# An antibody Fv against a Vibrio acyl-CoA synthetase, swap by swap

The binder covers a largely helical patch on an acyl-CoA synthetase from Vibrio, along with the neighbouring loops and a little strand. The surface mixes acidic and polar side chains with leucines and methionines.

Target sequence, possibly a single domain of the protein: MKKVILLASLVMSASVFASTNTMTSHTSVYTDAYASKQQAYDAAFNLMDEMKAMNSAELKTALPIHENNVITPSVKIEDMSVSIDEFARSPGNIEYKAVLDVGYQYKFRESGNS

Starting Fv: VH: QVQLQESGPGLVKPSETLSLTCTVSGFSVSSYFSHWVRQAPGKGLEWLGVITPGGVTYYNTPFTSRLTISVDTSKNQFSLKLSSVTAADTAVYYCARGVLLPMGHWGQGTLVTVSS VL: EIVLTQSPDFQSVTPKEKVTITCRASQSVGKSLHWYQQKPDQSPKLLIKHASKLVSGIPSRFSGSGSGTDFTLTINSLEAEDAATYYCQQHLNMPFTFGQGTKLEIK

Predicted starting complex, target first:
């Protein structure tokens, strides 16, 4: 009496099923410093317009993305907001720098086998 | 006030490594795009590479095997190392900063001569 | 790699005239093209970003136009201080590239 345990071999095709993961993140993009708050706001909204005009390849370069296997067409901006940092390096010399908070999303493939 | 200043040896021997540092002030080096650009005497501008705020590096194709760009946030500096130099690497080297990808602020440049 | 070809390589120009410099990309760069001015013995200076956006502090006599493969830098009323070499640069695809430059001299 022979018990043959036949493991059904899963034939893994040469193609790898790419598991697609989504990363959602935020980053800060800073303007130059200006003598007036209005100049800082104007610079920030110009910067926002520049980012809105970028395609996915430009966004991939411009935004912090650490994965090597990013699906470039998936890179997109989710939202943006502007805040102003007021600061002084010496008495009586007040400067303004805008901070553009950029929410963005991208997809990437895991290595190979999952 | 945004300022960038290149520093390093002005003379480098063939086959050695060219090493330059850009010291920045008026901004945090980690928050902006940090570029290296060079210009051979009497020639045009040549983009060498960039390190992004996320720490990702991109290099011009001829330099991918020889060029390293790095950041030292504690010193507010970023650096260029170009190995195995020849006379063709003689140039003025500029560091530059971008808020995004366009380079809005530049150092004054430093001449590096590759000669025996 | 995207090659940027400028025209002309050199031009001798008279003050107050209109000057046009062109940049042609070997493939489309959309509006990801920028213009720099370099005066003798100086660092380059960003004039125009994203084909047509004038940088703060740059005189309004400078303008840029175009998209895709064909771009133009225009100086509407040339001043003596505009004697310089002008470069286009693209930031769409790696490696980022400069045009070969256009040198303007004043007659």
């Amino acid at each position: 009496m022979k018990k043959v345990i036949l493991l059904a071999s899963l034939v893994m095709s040469a193609s790898v099923f790419a598991s697609t993961n989504t990363m959602t993140s935020h980053t800060s993009v800073y303007t130059d410093a200006y003598a007036s708050k209005q100049q800082a706001y104007d610079a920030a909204f110009n910067l926002m317009d520049e980012m809105k005009a970028m395609n996915s390849a430009e966004l991939k370069t411009a935004l912090p993305i650490h994965e090597n296997n990013v699906i470039t067409p998936s890179v997109k901006i989710e939202d943006m907001s502007v805040s102003i940092d007021e600061f002084a390096r010496s008495p009586g010399n007040i400067e303004y720098k805008a901070v553009l908070d950029v929410g963005y999303q991208y997809k990437f493939r895991e290595s190979g086998n999952s | 006030q945004v300022q960038l200043q290149e520093s390093g040896p002005g003379l480098v021997k063939p086959s050695e490594t060219l090493s330059l540092t850009c010291t920045v002030s008026g901004f945090s080096v980690s928050s902006y795009f940090s570029h290296w650009v060079r210009q051979a005497p009497g020639k045009g501008l040549e983009w060498l590479g960039v390190i992004t705020p996320g720490g990702v590096t991109y290099y011009n194709t001829p330099f991918t095997s020889r060029l390293t760009i790095s950041v030292d946030t504690s010193k507010n500096q970023f650096s260029l190392k170009l190995s195995s130099v020849t006379a063709a690497d003689t140039a003025v080297y500029y560091c530059a900063r971008g808020v995004l990808l366009p380079m809005g602020h530049w150092g004054q440049g430093t001449l590096v001569t590759v000669s025996s | 790699e995207i090659v940027l070809t400028q025209s002309p390589d050199f031009q001798s120009v008279t003050p107050k005239e209109k000057v046009t410099i062109t940049c042609r990309a070997s493939q489309s760069v959309g509006k990801s093209l920028h213009w720099y001015q370099q005066k003798p013995d100086q660092s380059p200076k960003l004039l125009i970003k994203h084909a047509s956006k004038l940088v703060s502090g740059i005189p309004s006599r400078f303008s840029g136009s175009g998209s895709g493969t064909d771009f133009t830098l225009t100086i509407n009323s040339l001043e003596a201080e505009d004697a310089a070499t002008y470069y286009c640069q693209q930031h769409l695809n790696m490696p980022f590239t400069f045009g070969q430059g256009t040198k303007l001299e004043i007659k």

HC and LC mark the binder's heavy and light chains, each numbered sequentially. All structures are computed, and each change in binding reflects how a prediction model rates the interface, with nothing measured. Every candidate is built on and compared with the reference, meaning the best design so far.

## The HC loops and the target's threonine

The first candidate puts asparagine in place of HC Thr52, a CDR-H2 residue that only grazes target Thr61. The swap is expected to help, and it enters the reference. The asparagine hydrogen-bonds to the backbone of target Leu63, probably because its amide reaches farther than threonine's hydroxyl. HC Val56 also settles against target His66, while LC Lys49 loses its packing with target Glu50.

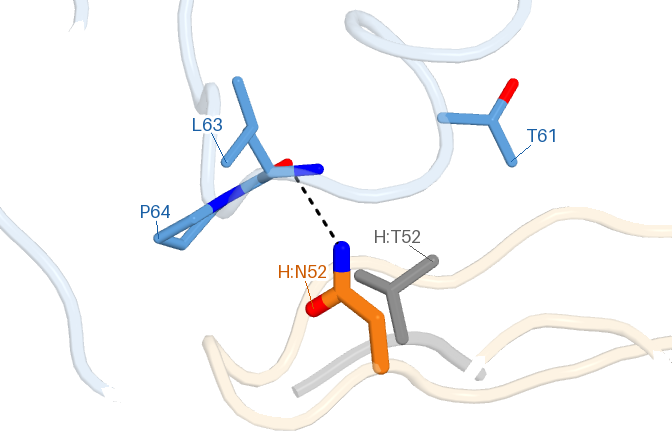
Asparagine (orange) in place of HC Thr52 (gray), with target Thr61, Leu63 and Pro64 in blue. The close-ups each come from a single predicted structure, whose polar contacts are dashed; the text goes by what most predictions agree on, which may be fewer bonds.

Next come histidines in place of both HC Leu101, which rests on target Thr61, and LC Phe96, which brushes it. The pair is expected to make little difference, so the reference stands. HC His101 hydrogen-bonds to Thr61 and lies against target Ala62, while LC His96 finds no steady partner. LC His91 gains a bond to target Glu58, but HC Asn52 loses its bond to target Leu63, so gains and losses may cancel.

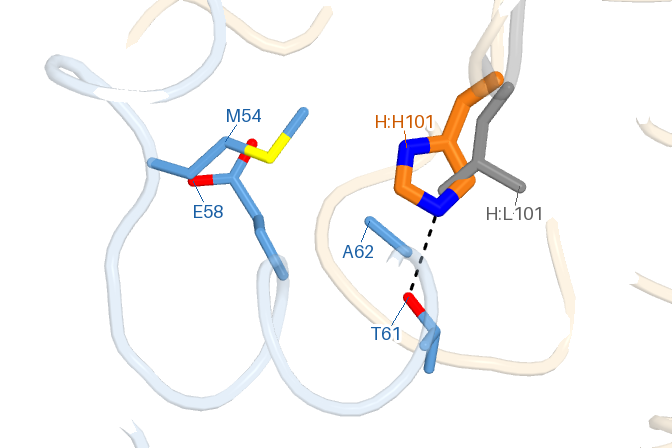
Histidine in place of HC Leu101, with target Met54, Glu58, Thr61 and Ala62.

## Around the target's charged residues

Glutamate in place of HC Phe27 arrives with lysine in place of LC His50. The phenylalanine skims target Arg89, and the histidine packs against and hydrogen-bonds to target Glu50. This candidate is expected to hurt badly, despite new salt bridges from HC Glu27 to target Lys97 and from LC Lys50 to target Glu58. Losing the histidine's Glu50 contacts may matter, as may removing a ring that could support CDR-H1, but the effects can't be separated.

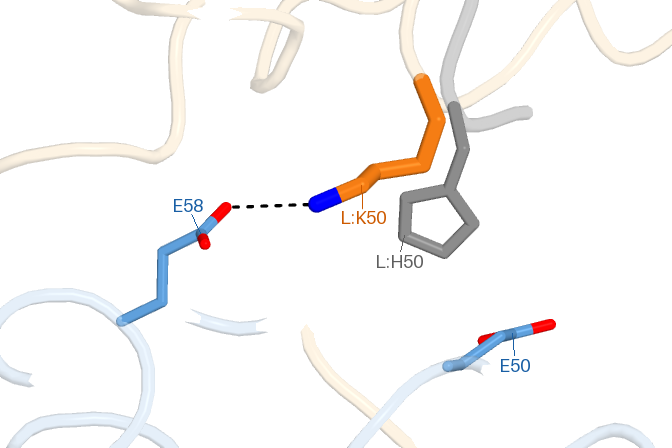
Lysine in place of LC His50, with target Glu50 and Glu58.

Another candidate has tyrosine in place of LC Ser32, which hydrogen-bonds from CDR-L1 to target Glu58. It is expected to hurt a great deal. No reliable pose emerges, so the idea that the ring is too large for the site remains a guess.

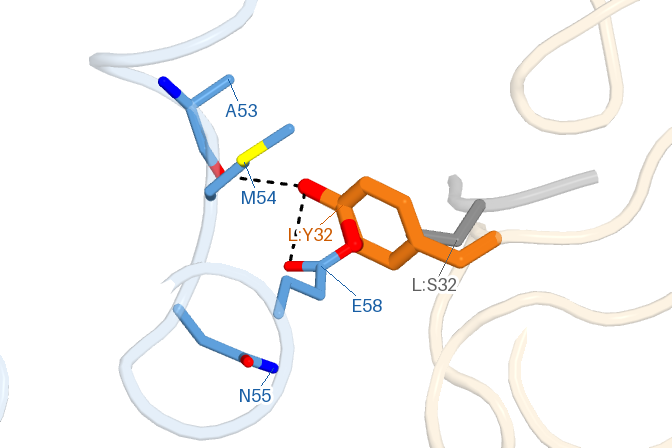
Tyrosine in place of LC Ser32, with target Ala53, Met54, Asn55 and Glu58.

In CDR-H3, tyrosine goes in place of HC Arg97, the salt-bridge partner of target Asp32. That is expected to hurt severely. The tyrosine holds no lasting contact, and HC Tyr32 lets go of target Tyr30 and Thr31. Some packing appears elsewhere, but the charge pair probably anchors this edge in a way a neutral ring cannot.

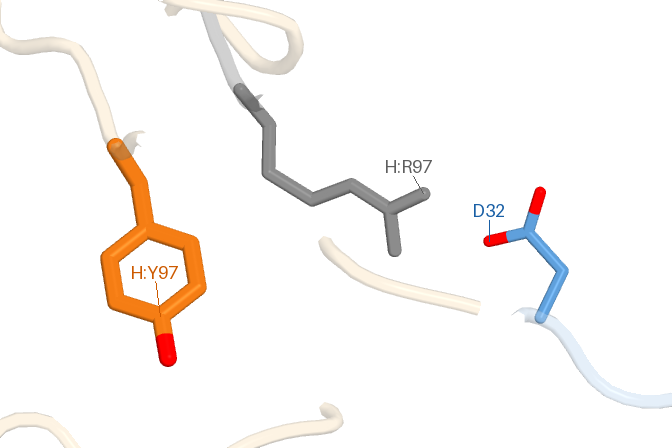
Tyrosine in place of HC Arg97, with target Asp32.

Phenylalanine in place of HC Val29 changes a CDR-H1 position with no stable target contact. The swap is expected to hurt. The ring reaches target Lys97, but HC Tyr32 loses its hold on target Tyr30 and Thr31, and HC Asn52 its bond to target Leu63. The extra bulk may shift how the binder sits.

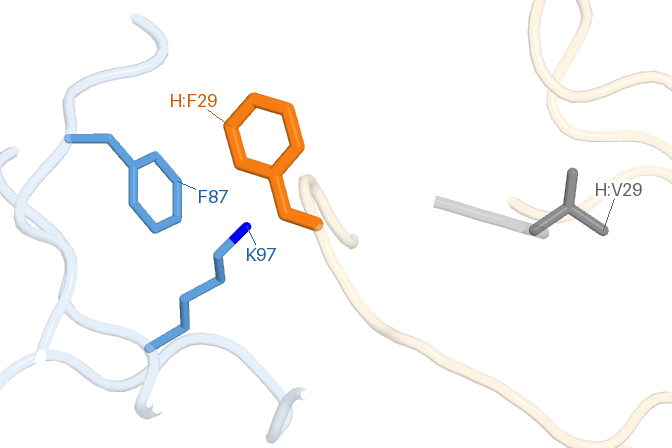
Phenylalanine in place of HC Val29, with target Phe87 and Lys97 and the old binder overlaid on the new pose.

## CDR-H3 and its neighbours

One candidate combines glutamate in place of HC Val56 with phenylalanine in place of HC Val99. The first valine leans on target His66, the second on target Thr31 and Leu47. Together the swaps are expected to hurt heavily, and the complex can't be placed with confidence. Crowding around the new ring is plausible, but either swap could be responsible.

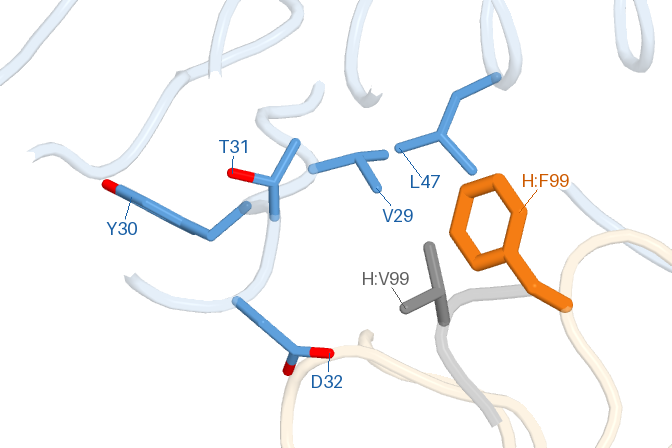
Phenylalanine in place of HC Val99, with target Val29, Tyr30, Thr31, Asp32 and Leu47.

Farther along CDR-H3 come leucine in place of HC Met103 and glutamate in place of HC Gly104. Neither original residue touches the target consistently. The pair is expected to hurt. The new residues make no steady contact either, yet HC Asn52 loses its bond to target Leu63 and HC Tyr58 its packing on target Thr61, while other packing forms. An indirect effect on loop shape seems likely, perhaps because glycine permits unusual backbone angles.

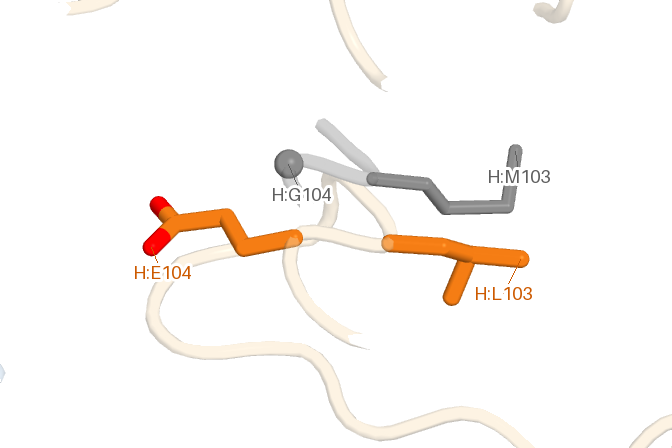
Leucine in place of HC Met103 and glutamate in place of HC Gly104, with no target residue near enough to draw.

In CDR-L3, leucine goes in place of LC Met94, which sits against target Thr61. This is expected to help, and it joins HC Asn52 in the reference. Leucine only just reaches Thr61, so its own contacts don't explain the gain. It may let the loops reseat, since LC His91 now hydrogen-bonds to target Glu58 and HC Leu100 meets target Val29.

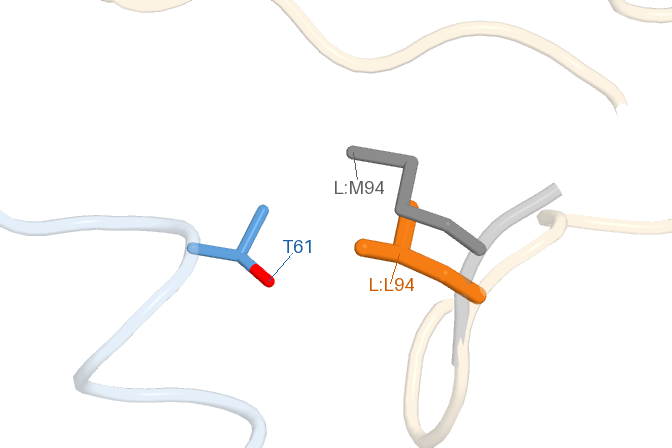
Leucine in place of LC Met94, with target Thr61.

## Along the helical face

Arginine in place of LC His50 revisits the residue that packs against and hydrogen-bonds to target Glu50. It is expected to neither help nor hurt, and is not kept. Arginine retains the packing and adds a salt bridge to target Glu58, but LC His91 loses its bond to that glutamate, and HC Asn52 its backbone bonds to target Thr61 and Leu63. It looks like an even trade, and suggests that positive charge here does not alone explain the earlier lysine candidate.

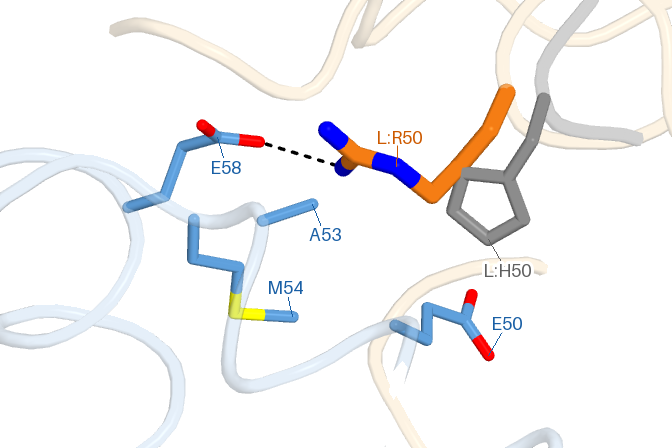
Arginine in place of LC His50, with target Glu50, Ala53, Met54 and Glu58.

The next swap is aspartate in place of HC Tyr58, which lies against target Thr61 and hydrogen-bonds to the backbone of target Lys60. It is expected to hurt. Aspartate hardly reaches Thr61, and nearby HC Asn52 and Gly54 lose their hydrogen bonds to the target. The long aromatic side chain probably steadies CDR-H2 on this surface.

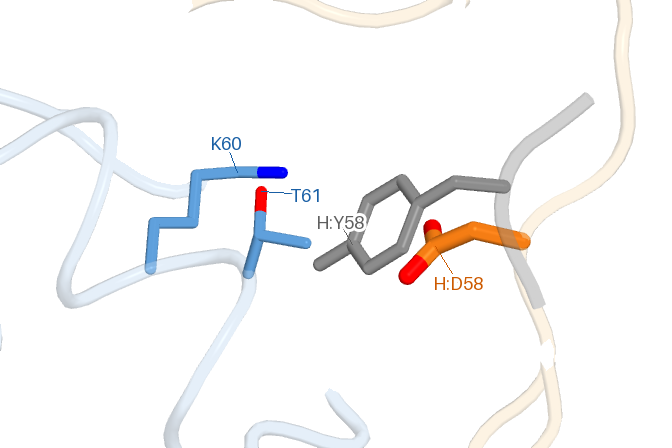
Aspartate in place of HC Tyr58, with target Lys60 and Thr61.

With asparagine in place of HC Phe33, the contact in question is a ring against target Ala62. The change is expected to hurt. Asparagine makes only glancing contact, and HC Asn52 loses its bond to target Thr61, although CDR-H3 gains packing on target Met54 and Ala62. A small amide is likely a poorer cover for alanine's methyl group.

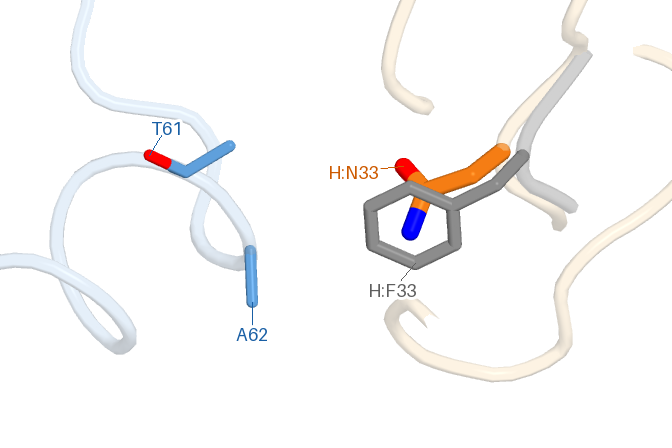
Asparagine in place of HC Phe33, with target Thr61 and Ala62.

Tryptophan in place of HC Leu100 is paired with lysine in place of HC His105. The leucine nestles among target Val29, Leu47 and Glu50, and the histidine grazes target Asp32. The combination is expected to hurt greatly. Tryptophan packs widely, reaching target Met51 and Met54, and bonds to the Leu47 backbone, while lysine stays at the fringe of Asp32. However, HC Asn52 loses its backbone bonds, and HC Tyr32 moves its bond from target Thr31 to Tyr30. The large ring may displace neighbouring loops, though lysine could share the blame.

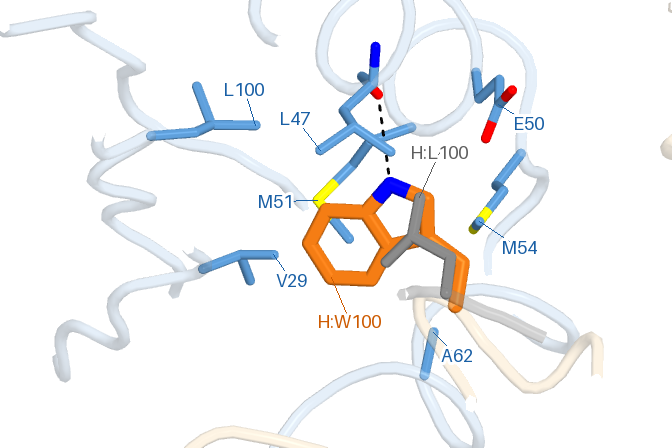
Tryptophan in place of HC Leu100, with target residues including Val29, Leu47, Glu50, Met51 and Met54.

## CDR-L3 and the rim

Asparagine in place of HC Ser31 comes with serine in place of LC Leu92. The old residues rest on target Tyr30 and Glu58, respectively. This candidate is expected to help substantially, and both swaps enter the reference. HC Asn31 keeps the Tyr30 contact, while LC Ser92 hydrogen-bonds to target Asn55 through both side chain and backbone. HC Leu100 and Leu101 close onto target Met54, the latter leaving target Thr61. A small hydroxyl plausibly suits this polar rim, but neither swap is tested alone.

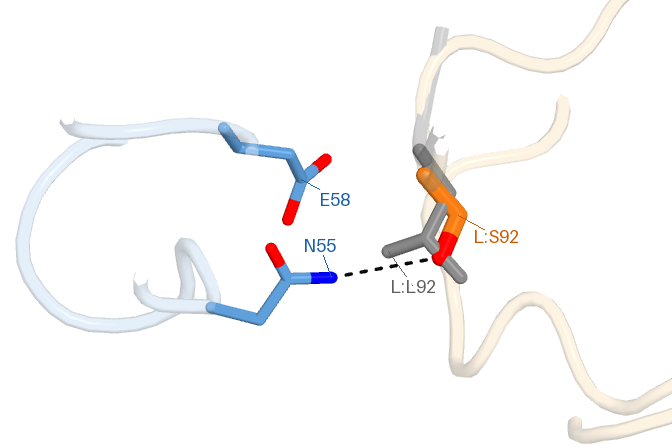
Serine in place of LC Leu92, with target Asn55 and Glu58.

Aspartate in place of LC His91 and valine in place of LC Ser92 alter the hydrogen-bond partners of target Glu58 and Asn55, respectively. The swaps are expected to hurt and are dropped. Aspartate puts a negative charge near Glu58, and valine packs against that glutamate without bonding to Asn55. HC Leu100 and Leu101 also leave target Met54. Repulsion and lost hydrogen bonds may both contribute.

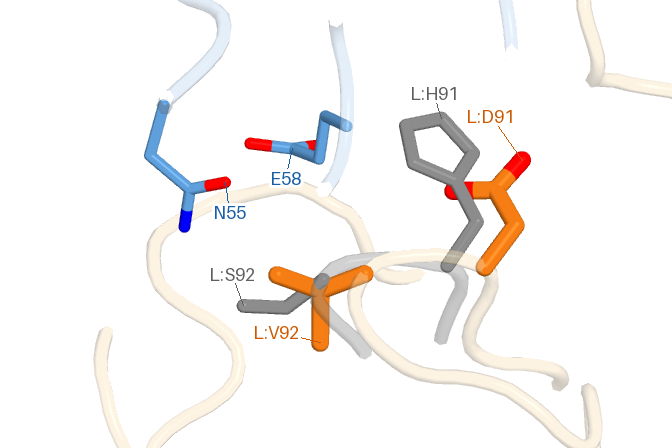
Aspartate in place of LC His91 and valine in place of LC Ser92, with target Asn55 and Glu58.

## The whole interface

The best design carries HC Asn31, HC Asn52, LC Ser92 and LC Leu94. Its interface is modelled with confidence, and it is predicted to bind far better than the start.

Final Fv: VH: QVQLQESGPGLVKPSETLSLTCTVSGFSVSNYFSHWVRQAPGKGLEWLGVINPGGVTYYNTPFTSRLTISVDTSKNQFSLKLSSVTAADTAVYYCARGVLLPMGHWGQGTLVTVSS VL: EIVLTQSPDFQSVTPKEKVTITCRASQSVGKSLHWYQQKPDQSPKLLIKHASKLVSGIPSRFSGSGSGTDFTLTINSLEAEDAATYYCQQHSNLPFTFGQGTKLEIK

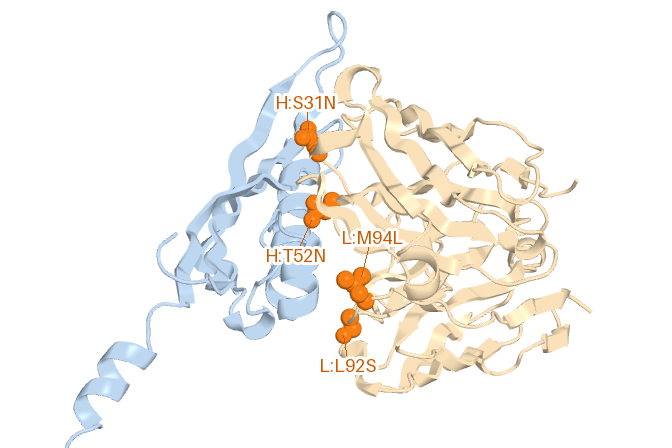
The final complex, with the target pale blue, the binder pale orange and the side chains that differ from the start as orange spheres.

The predictions favor a centre of medium-sized aliphatic side chains, with HC Val99, Leu100 and Leu101 covering target Leu47, Met51 and Met54. Around it they favor aromatics, with HC Tyr32, Phe33 and Tyr58 on target Tyr30, Ala62 and Thr61. The target's acids take cations or hydrogen-bond donors: HC Arg97 for Asp32, LC Lys49 for Glu50, and LC Ser32 and His91 for Glu58. Compact polar residues complete the rim, with HC Asn52 on the target backbone and LC Ser92 on target Asn55.

The predictions argue against bulky rings at LC 32 or HC 29, removing the charge at HC 97, and trading the rings at HC 33 or 58 for short polar groups. More tentatively, since these swaps come in pairs, they disfavor large aromatics at HC 99 or 100 and an acid at LC 91. Added contacts alone are a poor guide, so check whether a swap preserves the existing hydrogen bonds to the target backbone.